User: The target is an HNH endonuclease signature motif containing protein from Lactiplantibacillus.

Target sequence: MRMKVCRMSGCNELVSYEQENPFCAKHASCYKPRPYQHYNKWERKQLSKDYNHNYRDKEANAFYHSVAWRKLSRVAKERAYMTCECCGHTALGKGKLVVDHITPRRIDKRKQLDSNNLWVLCYSCHYWKGQLEQDIYEDGDENFISNLDVATQWNKESCREWILAHKH

Starting nanobody, numbered sequentially along the chain: EVQLVESGGGLVQPGGSLRLSCTTSTSIRRLLSTGWYRQAPGKQRELVASIIGFSTKNYADSMKGRFTISRDNARNTVFLEMNNLTTEDTAVYYCNALLGRRSSGSKSYWGQGTQVTVSS

Predicted starting complex, target first:
Amino acid sequence: MRMKVCRMSGCNELVSYEQENPFCAKHASCYKPRPYQHYNKWERKQLSKDYNHNYRDKEANAFYHSVAWRKLSRVAKERAYMTCECCGHTALGKGKLVVDHITPRRIDKRKQLDSNNLWVLCYSCHYWKGQLEQDIYEDGDENFISNLDVATQWNKESCREWILAHKH
Amino acid sequence: EVQLVESGGGLVQPGGSLRLSCTTSTSIRRLLSTGWYRQAPGKQRELVASIIGFSTKNYADSMKGRFTISRDNARNTVFLEMNNLTTEDTAVYYCNALLGRRSSGSKSYWGQGTQVTVSS
């Protein structure tokens, strides 16, 4: 295999000649490929919408109708005594609660059936959780992931504090 | 639109301590996160410590026990207390803030940096 030296000035690490990123693992972040820019904005938007709608809707529908999810969701609501785990609002007999993922399924599907990644929210707290998710995780318009370490550190308590501060 | 101004850097002997300050032009209560990164010459910028939302603190493993992040909401200031400094802590330290925008995603802001030099 042909090898070449990392493109960083002063670095002597070897990388494969066939490697697209000309930087070694230590300097890999210096490479900024943007082939996605080939498409105009409208074309990119249409392609993404059509693909994502079909596949996300089918996959999400199968998950939320699964026996495993229905059981976990029911147990979560019962253990919460029909009370919002964010603000403490009690939904007496009306079913005005949602079982939500602390880390969204689109971010980490490995946690989608982890009871420690579920919490019970009233509609108001669920709305604000959605707003927080948009702020933390980009909606796909521009890549934002410069602070990925920080995004993965959001937990139940930090989400709860944020939601309570913004509901007012 | 958010301005961040770092201060408190300088020269210190090994084993010494420094306190860095970062003042924001907006209320830090409105930020998704605030924190500190550092970059030594020829190295990548790395996370040192952060505050997630209001109170959840996160530290890089190598900083654990030596560095403390805190904030003063009234002064819109985030602090980094650095103890037991070694020559490997020599770097430019940058304040970072994430401002959430519910309709357009998050935006990251950086200060210009403050130099910390640990030398005998």
């Amino acid at each position: 295999m042909r090898m070449k030296v990392c493109r960083m000035s002063g670095c002597n690490e070897l990388v494969s000649y066939e490697q697209e990123n000309p930087f070694c693992a230590k300097h890999a972040s210096c490479y900024k490929p943007r082939p996605y820019q080939h498409y105009n904005k409208w074309e990119r938007k249409q392609l993404s919408k059509d693909y994502n709608h079909n596949y996300r809707d089918k996959e999400a529908n199968a998950f939320y109708h699964s026996v495993a999810w229905r059981k976990l969701s029911r147990v979560a609501k019962e253990r919460a005594y029909m009370t919002c785990e964010c603000c403490g609002h009690t939904a007496l007999g009306k079913g005005k609660l949602v079982v939500d993922h602390i880390t969204p399924r689109r971010i980490d599907k490995r946690k989608q059936l982890d009871s420690n990644n579920l919490w019970v929210l009233c509609y108001s707290c669920h709305y604000w959780k959605g707003q927080l998710e948009q702020d933390i995780y980009e909606d796909g318009d521009e890549n934002f992931i410069s602070n990925l370490d920080v995004a993965t550190q959001w937990n139940k308590e930090s989400c709860r504090e944020w939601i309570l501060a913004h509901k007012h | 639109e958010v301005q961040l101004v770092e201060s408190g850097g300088g020269l210190v002997q090994p084993g010494g301590s420094l306190r860095l300050s970062c003042t924001t032009s907006t209320s830090i209560r409105r930020l998704l996160s605030t924190g500190w990164y550092r970059q030594a010459p020829g190295k990548q910028r790395e996370l040192v410590a952060s505050i997630i939302g209001f109170s959840t603190k996160n530290y890089a493993d190598s900083m654990k026990g030596r560095f403390t992040i805190s904030r003063d909401n009234a002064r819109n200031t985030v602090f980094l207390e650095m103890n037991n400094l070694t020559t490997e802590d020599t770097a430019v330290y940058y304040c970072n803030a994430l401002l959430g925008r519910r309709s357009s995603g998050s935006k990251s802001y950086w200060g210009q940096g403050t130099q910390v030099t640990v030398s005998s």

Expert: All structures and binding outcomes here are computed predictions, not measurements.

User: What do S106G and K107P do in the binder's CDR3?

Expert: They are predicted to destabilize the complex. Gly106 lacks the hydroxyl that bonds Ser106 to the backbone of target Asp135, and position 107 has no lasting contact either way. The binder shifts, and its Arg101 also loses a backbone hydrogen bond to Asp135. The starting design remains the parent.

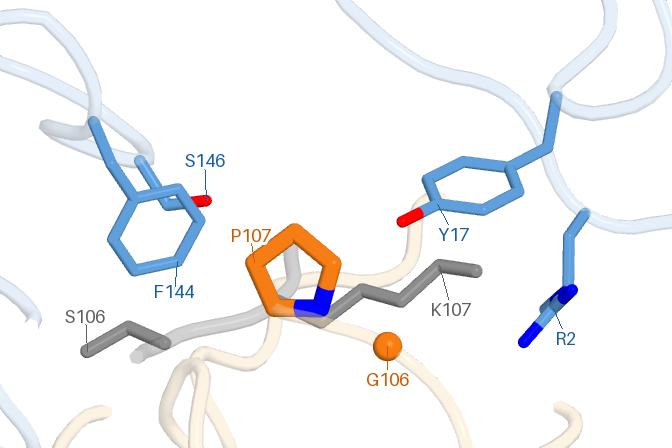
S106G and K107P near target Phe144 and Ser146, with the old binder overlaid on the new pose, old side chains gray, new ones orange and target residues blue. Throughout, dashed lines are the polar contacts of just the one model drawn; the description keeps to bonds found in a majority of the models.

User: How about N96Q and S106Y, also in CDR3?

Expert: Predicted binding is weaker. The longer Gln96 loses the hydrogen bond to target Asn147, while Tyr106 trades its bond to target Asp135 for packing against Phe144. The shifted binder gains bonds to target Gln153, apparently too little compensation.

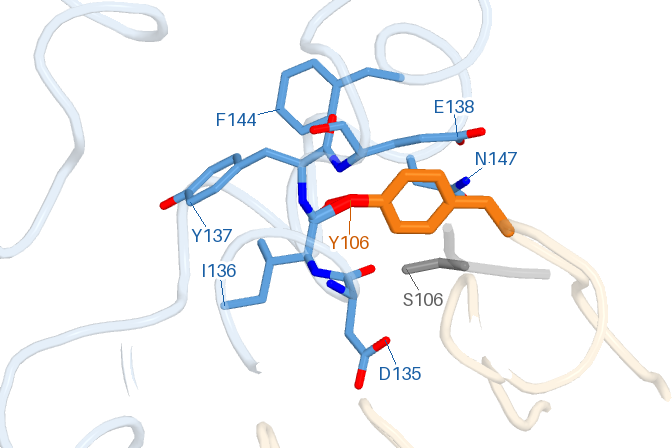
S106Y among target Asp135, Phe144 and Asn147.

User: And F54V in CDR2 with L98T in CDR3?

Expert: The modelled interaction gets much weaker, with no reliable placement of the binder. In the parent, Phe54 lies against target Glu161 and Ala165, and Leu98 against Asn147. The shorter replacements may not reach these surfaces.

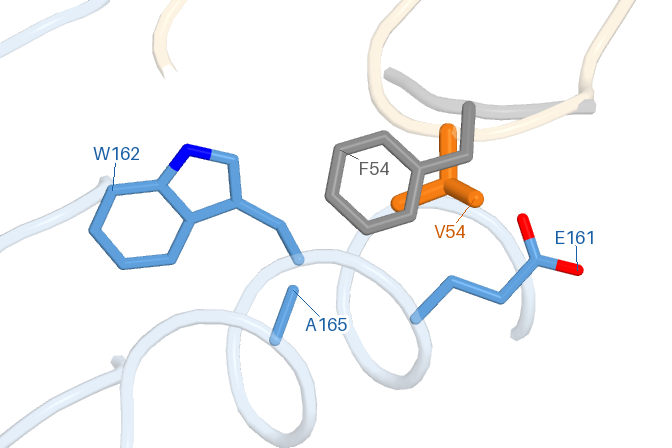
F54V beside target Glu161, Trp162 and Ala165.

User: What happens with S55H and N58Y in CDR2, plus L98W and G100N in CDR3?

Expert: Predicted binding is far weaker, and the pose is uncertain. The parent's Ser55 hydrogen-bonds to target Glu161, Asn58 rests on Gln153, Leu98 meets Asn147 and Gly100 grazes Asp135. Every replacement is larger, so crowding is plausible, but no single mutation can be blamed.

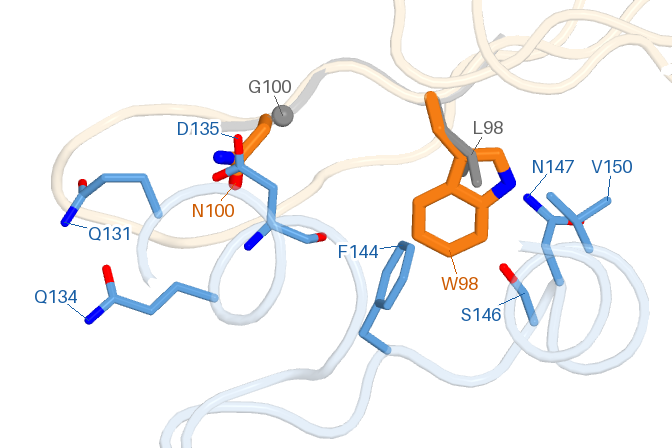
G100N and L98W overlaid on the parent's pose, near target Asp135, Asn147 and Val150.

User: What about R102S and S104R in CDR3?

Expert: This pair is predicted to stabilize the complex and becomes the parent. Ser102 gives up arginine's packing on target Trp128 but keeps its backbone bond to Asp135. Binder Arg104 and Gly105 now bond to that aspartate through their backbones too, and Ser103 settles against target Gln131 and Gln134. The gain probably comes from how the loop wraps the aspartate, whose carboxylate is a good partner for backbone NH groups.

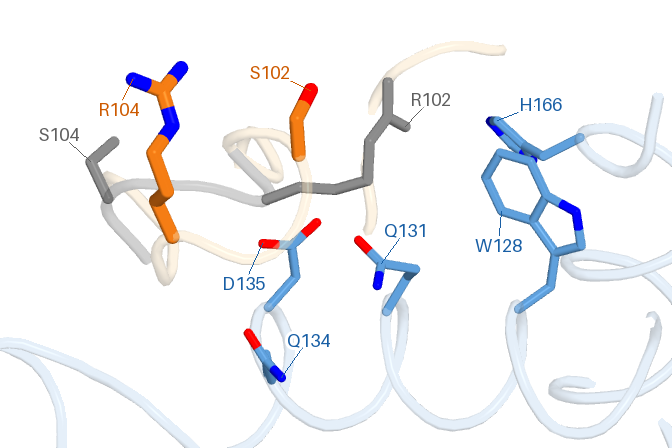
R102S and S104R with target Trp128, Gln131, Gln134 and Asp135.

User: How does that parent take I52T in CDR2 and G105H in CDR3?

Expert: The modelled interaction gets much weaker, and no dependable pose emerges. Threonine offers less hydrophobic surface than Ile52, which nestles against target Val150, Gln153 and Trp154. Histidine might also distort the loop where Gly105 bonds to target Asp135.

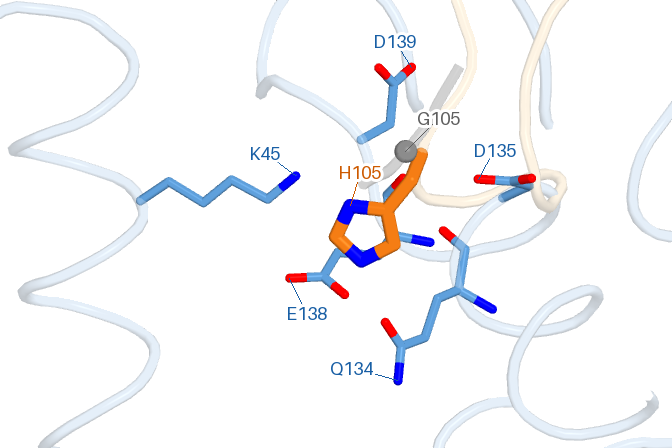
G105H overlaid on the parent's pose, near target Gln134, Asp135 and Glu138.

User: What comes of R29N in CDR1 and G53A in CDR2?

Expert: Predicted binding is stronger, and both mutations carry forward. Where Arg29 only brushed the target, Asn29 makes a backbone hydrogen bond to His166. Gly53 hardly reached target Trp154, but Ala53 fits against Trp154, Ser158 and Trp162, suggesting that its methyl fills a small hollow. Binder Ile52 also reaches Ser158, and Asn58 bonds to target Gln153. The trial cannot separate the two mutations' contributions.

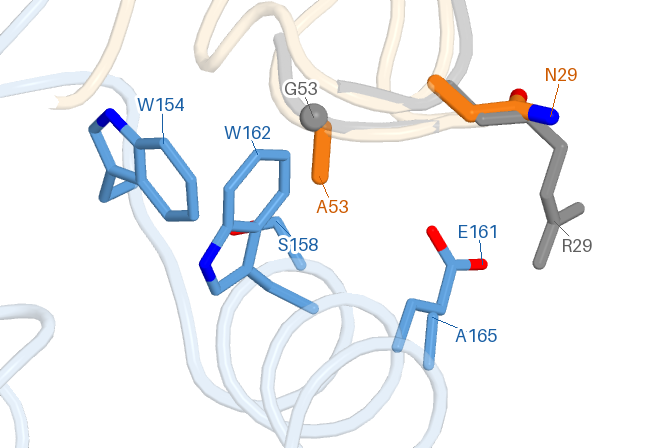
G53A and R29N with target Trp154, Ser158 and Trp162.

User: And S50Y in CDR2 with S106N in CDR3?

Expert: They are predicted to destabilize the complex greatly. Tyr50 loses serine's hydrogen bond to target Gln153. Asn106 keeps the bond to target Asp135 and adds bonds to Glu138 and Gly140, but drops the one to Asn147. Binder Ile52 loses contact with target Ser158, and Ala53 and Phe54 with Trp162. New hydrogen bonds seem a poor trade for that packing.

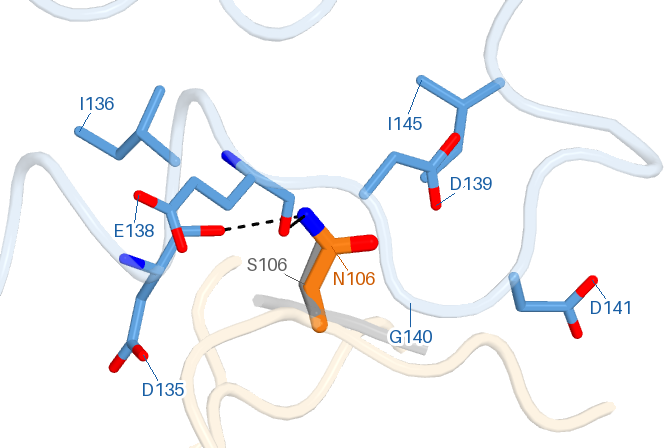
S106N beside target Asp135, Glu138 and Gly140.

User: What about tyrosines in CDR1 and CDR3, N29Y and S106Y?

Expert: Predicted binding is much weaker. Tyr29 retains the backbone bond to target His166, but Tyr106 only skims the target loop around Glu138, losing serine's bonds to Asp135 and Asn147. Binder Ala53 and Phe54 also leave target Trp162. The contacts cast more suspicion on position 106.

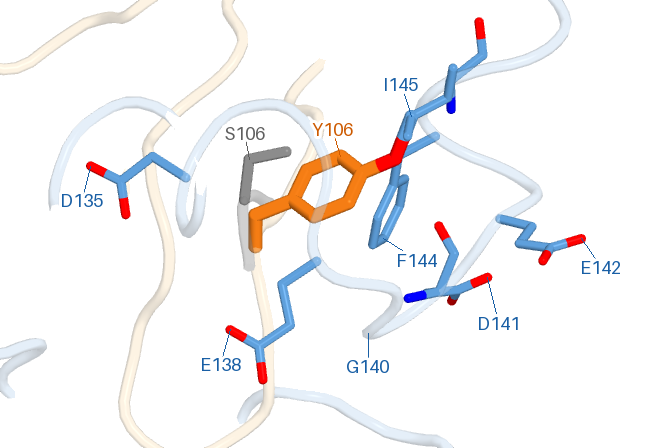
S106Y near target Asp135, Glu138 and Phe144, with the old binder overlaid on the new pose.

User: How do R30W and S33L fare in CDR1?

Expert: The modelled interaction gets far weaker. Both turn glancing contacts into packing, Trp30 on target His166 and Leu33 on Val150. However, binder Ile52 loses target Val150 and Ser158, and Ala53 loses Trp162. The added bulk may displace CDR2.

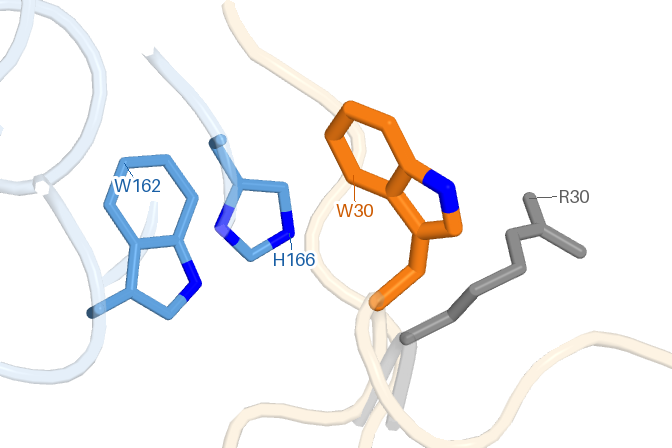
R30W beside target Trp162 and His166.

User: What if N29R and R104S restore starting residues, alongside N58K and G105S?

Expert: The set is predicted to destabilize the complex severely. Arg29 loses the bond to target His166, Lys58 leaves Gln153, and neither Ser104 nor Ser105 holds Asp135. The binder shifts, gaining some CDR1 contacts but pulling its Ile52 away from target Val150, Trp154 and Ser158.

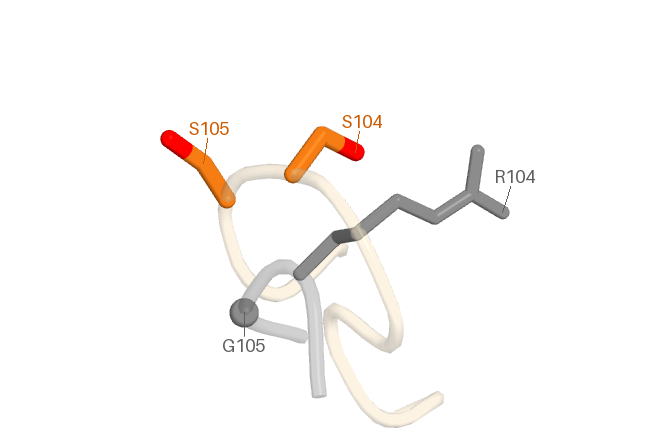
G105S and R104S, with the old binder overlaid on the new pose and no target residue close enough to draw.

User: And L32Y, S55K, T56N and S106Y, across all three CDRs?

Expert: Predicted binding is far weaker, leaving the binder's position unresolved. The parent's Leu32 sits against target Asp135, Trp154 and Trp162, where tyrosine may be too large. The hydroxyls with which Ser55 bonds to target Glu161 and Ser106 to Asp135 are also removed. Thr56 has only faint contacts to lose.

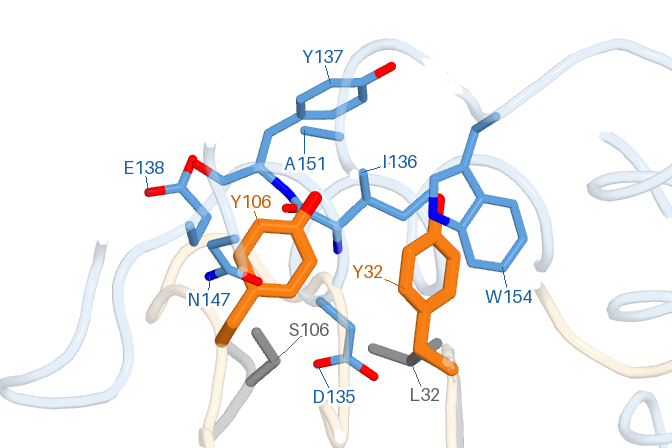
L32Y and S106Y overlaid on the parent's pose, near target Asp135, Asn147 and Trp154.

User: What about T56V in CDR2, with L98N, S102G and S103G in CDR3?

Expert: The modelled interaction gets stronger, making this the parent. Val56 replaces threonine's hydroxyl with a methyl and now presses against target Glu157 and Ser158. Asn98 rests on target Asn147 as leucine did. Both glycines keep their backbone bonds to Asp135, although position 103 gives up target Gln131 and Gln134. Valine's packing or a more pliable loop could explain the gain.

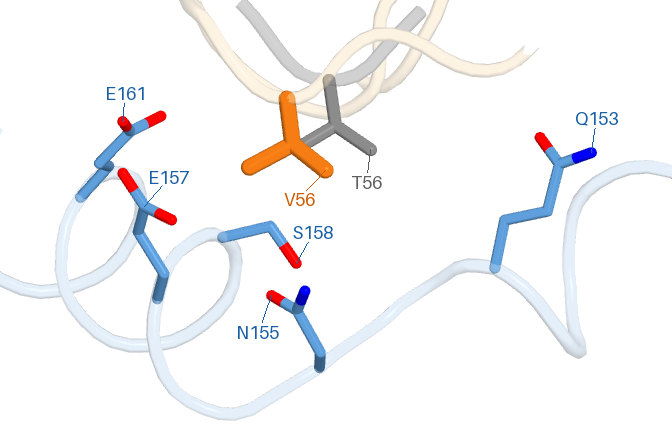
T56V beside target Glu157 and Ser158.

User: What do L31S in CDR1 and I52L in CDR2 do?

Expert: Predicted binding is much weaker, and the contacts do little to explain it. Position 31 still just grazes target Trp162, and Leu52 meets the same residues as isoleucine. Binder Ala53 moves from target Ser158 toward Glu161, perhaps reflecting leucine's different branching.

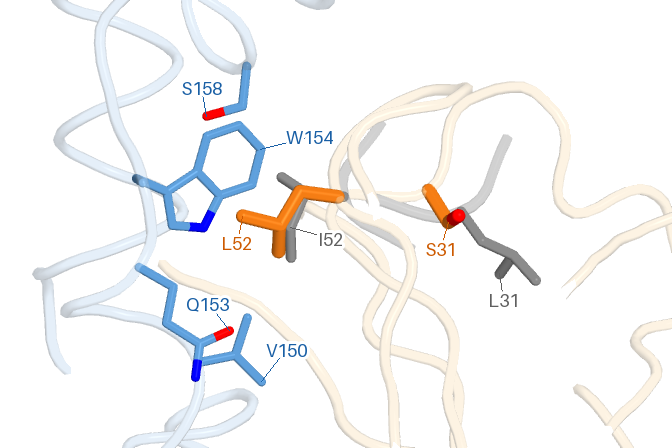
I52L and L31S with target Val150, Gln153, Trp154 and Ser158, the old binder overlaid on the new pose.

User: And L32V in CDR1 with G100A in CDR3?

Expert: They are predicted to destabilize the complex. Val32 keeps the target's Trp154 and Trp162 but exchanges Asp135 for Ile136, and Ala100 gains packing on Trp162. Binder Asn58 loses its hydrogen bond to target Gln153, which may outweigh the gains.

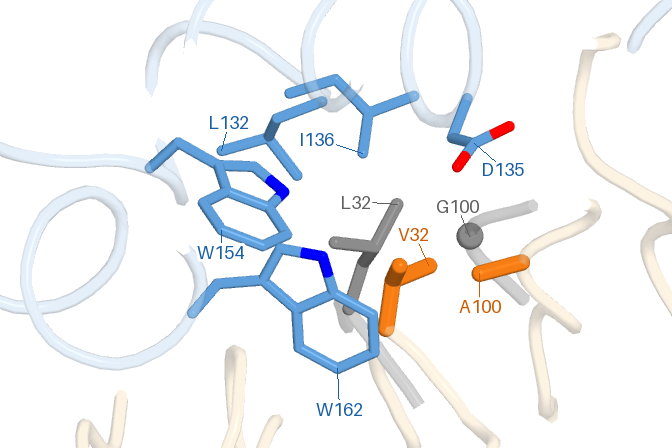
L32V and G100A among target Asp135, Ile136, Trp154 and Trp162.

User: How about I52D and N58L in CDR2?

Expert: The modelled interaction gets far weaker, with no trustworthy pose. Asp52 would put a charge against hydrophobic target Val150 and Trp154, which is probably costly. Leu58 cannot reproduce asparagine's side-chain hydrogen bonding at target Gln153.

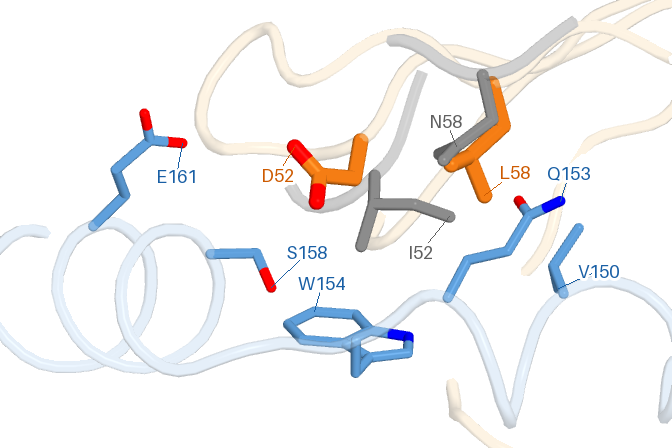
I52D and N58L overlaid on the parent's pose, near target Val150, Gln153 and Trp154.

User: What happens with L31F, S55D, R101E and G105K?

Expert: Predicted binding is much weaker. Asp55 loses serine's bonds to target Glu161, and Glu101 loses arginine's salt bridge to target Asp141; like charges plausibly repel at both sites. Glu101 and Lys105 still bond to target Asp135 through their backbones, and Phe31, like leucine, scarcely meets Trp162. The binder shifts, and its Ile52 leaves target Trp154 and Ser158.

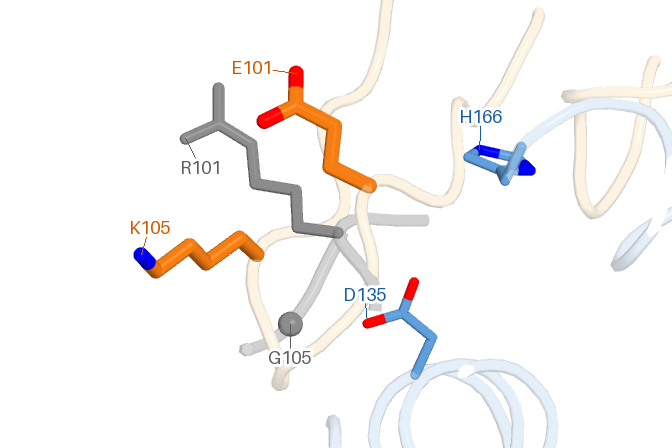
R101E and G105K with target Asp135 and His166, the old binder overlaid on the new pose.

User: Which design is best overall, and what does this target want?

Expert: The best carries R29N, G53A, T56V, L98N, R102G, S103G and S104R. Its predicted binding is far stronger than the starting design's, with a confidently modelled interface.

Final sequence: EVQLVESGGGLVQPGGSLRLSCTTSTSINRLLSTGWYRQAPGKQRELVASIIAFSVKNYADSMKGRFTISRDNARNTVFLEMNNLTTEDTAVYYCNANLGRGGRGSKSYWGQGTQVTVSS

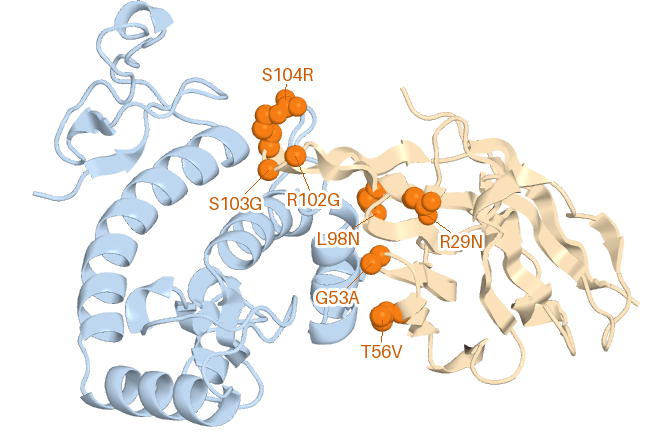
The whole final complex, with the target pale blue, the binder pale orange and side chains that differ from the start as orange spheres.

The predictions favor closely fitted hydrophobic binder residues on the target surface around Trp154 and Trp162: Leu32, Ile52, a small Ala53 and Phe54, with Val56 at the edge. Compact polar side chains suit the surroundings, with binder Ser50 and Asn58 bonding to target Gln153, Ser55 to Glu161 and Asn96 to Asn147. Framework Tyr37 adds bonds to target Asn147 and Asp149.

In CDR3, they favor a glycine-rich stretch from 101 to 105 whose backbone grips target Asp135, a small hydroxyl at 106, and Arg101 facing target Asp141.

They disfavor acids at binder positions 52, 55 and 101, replacing Ile52 or Ser106, and bulk that loosens CDR2 packing. Since every trial combines mutations, these preferences for single positions remain inferences.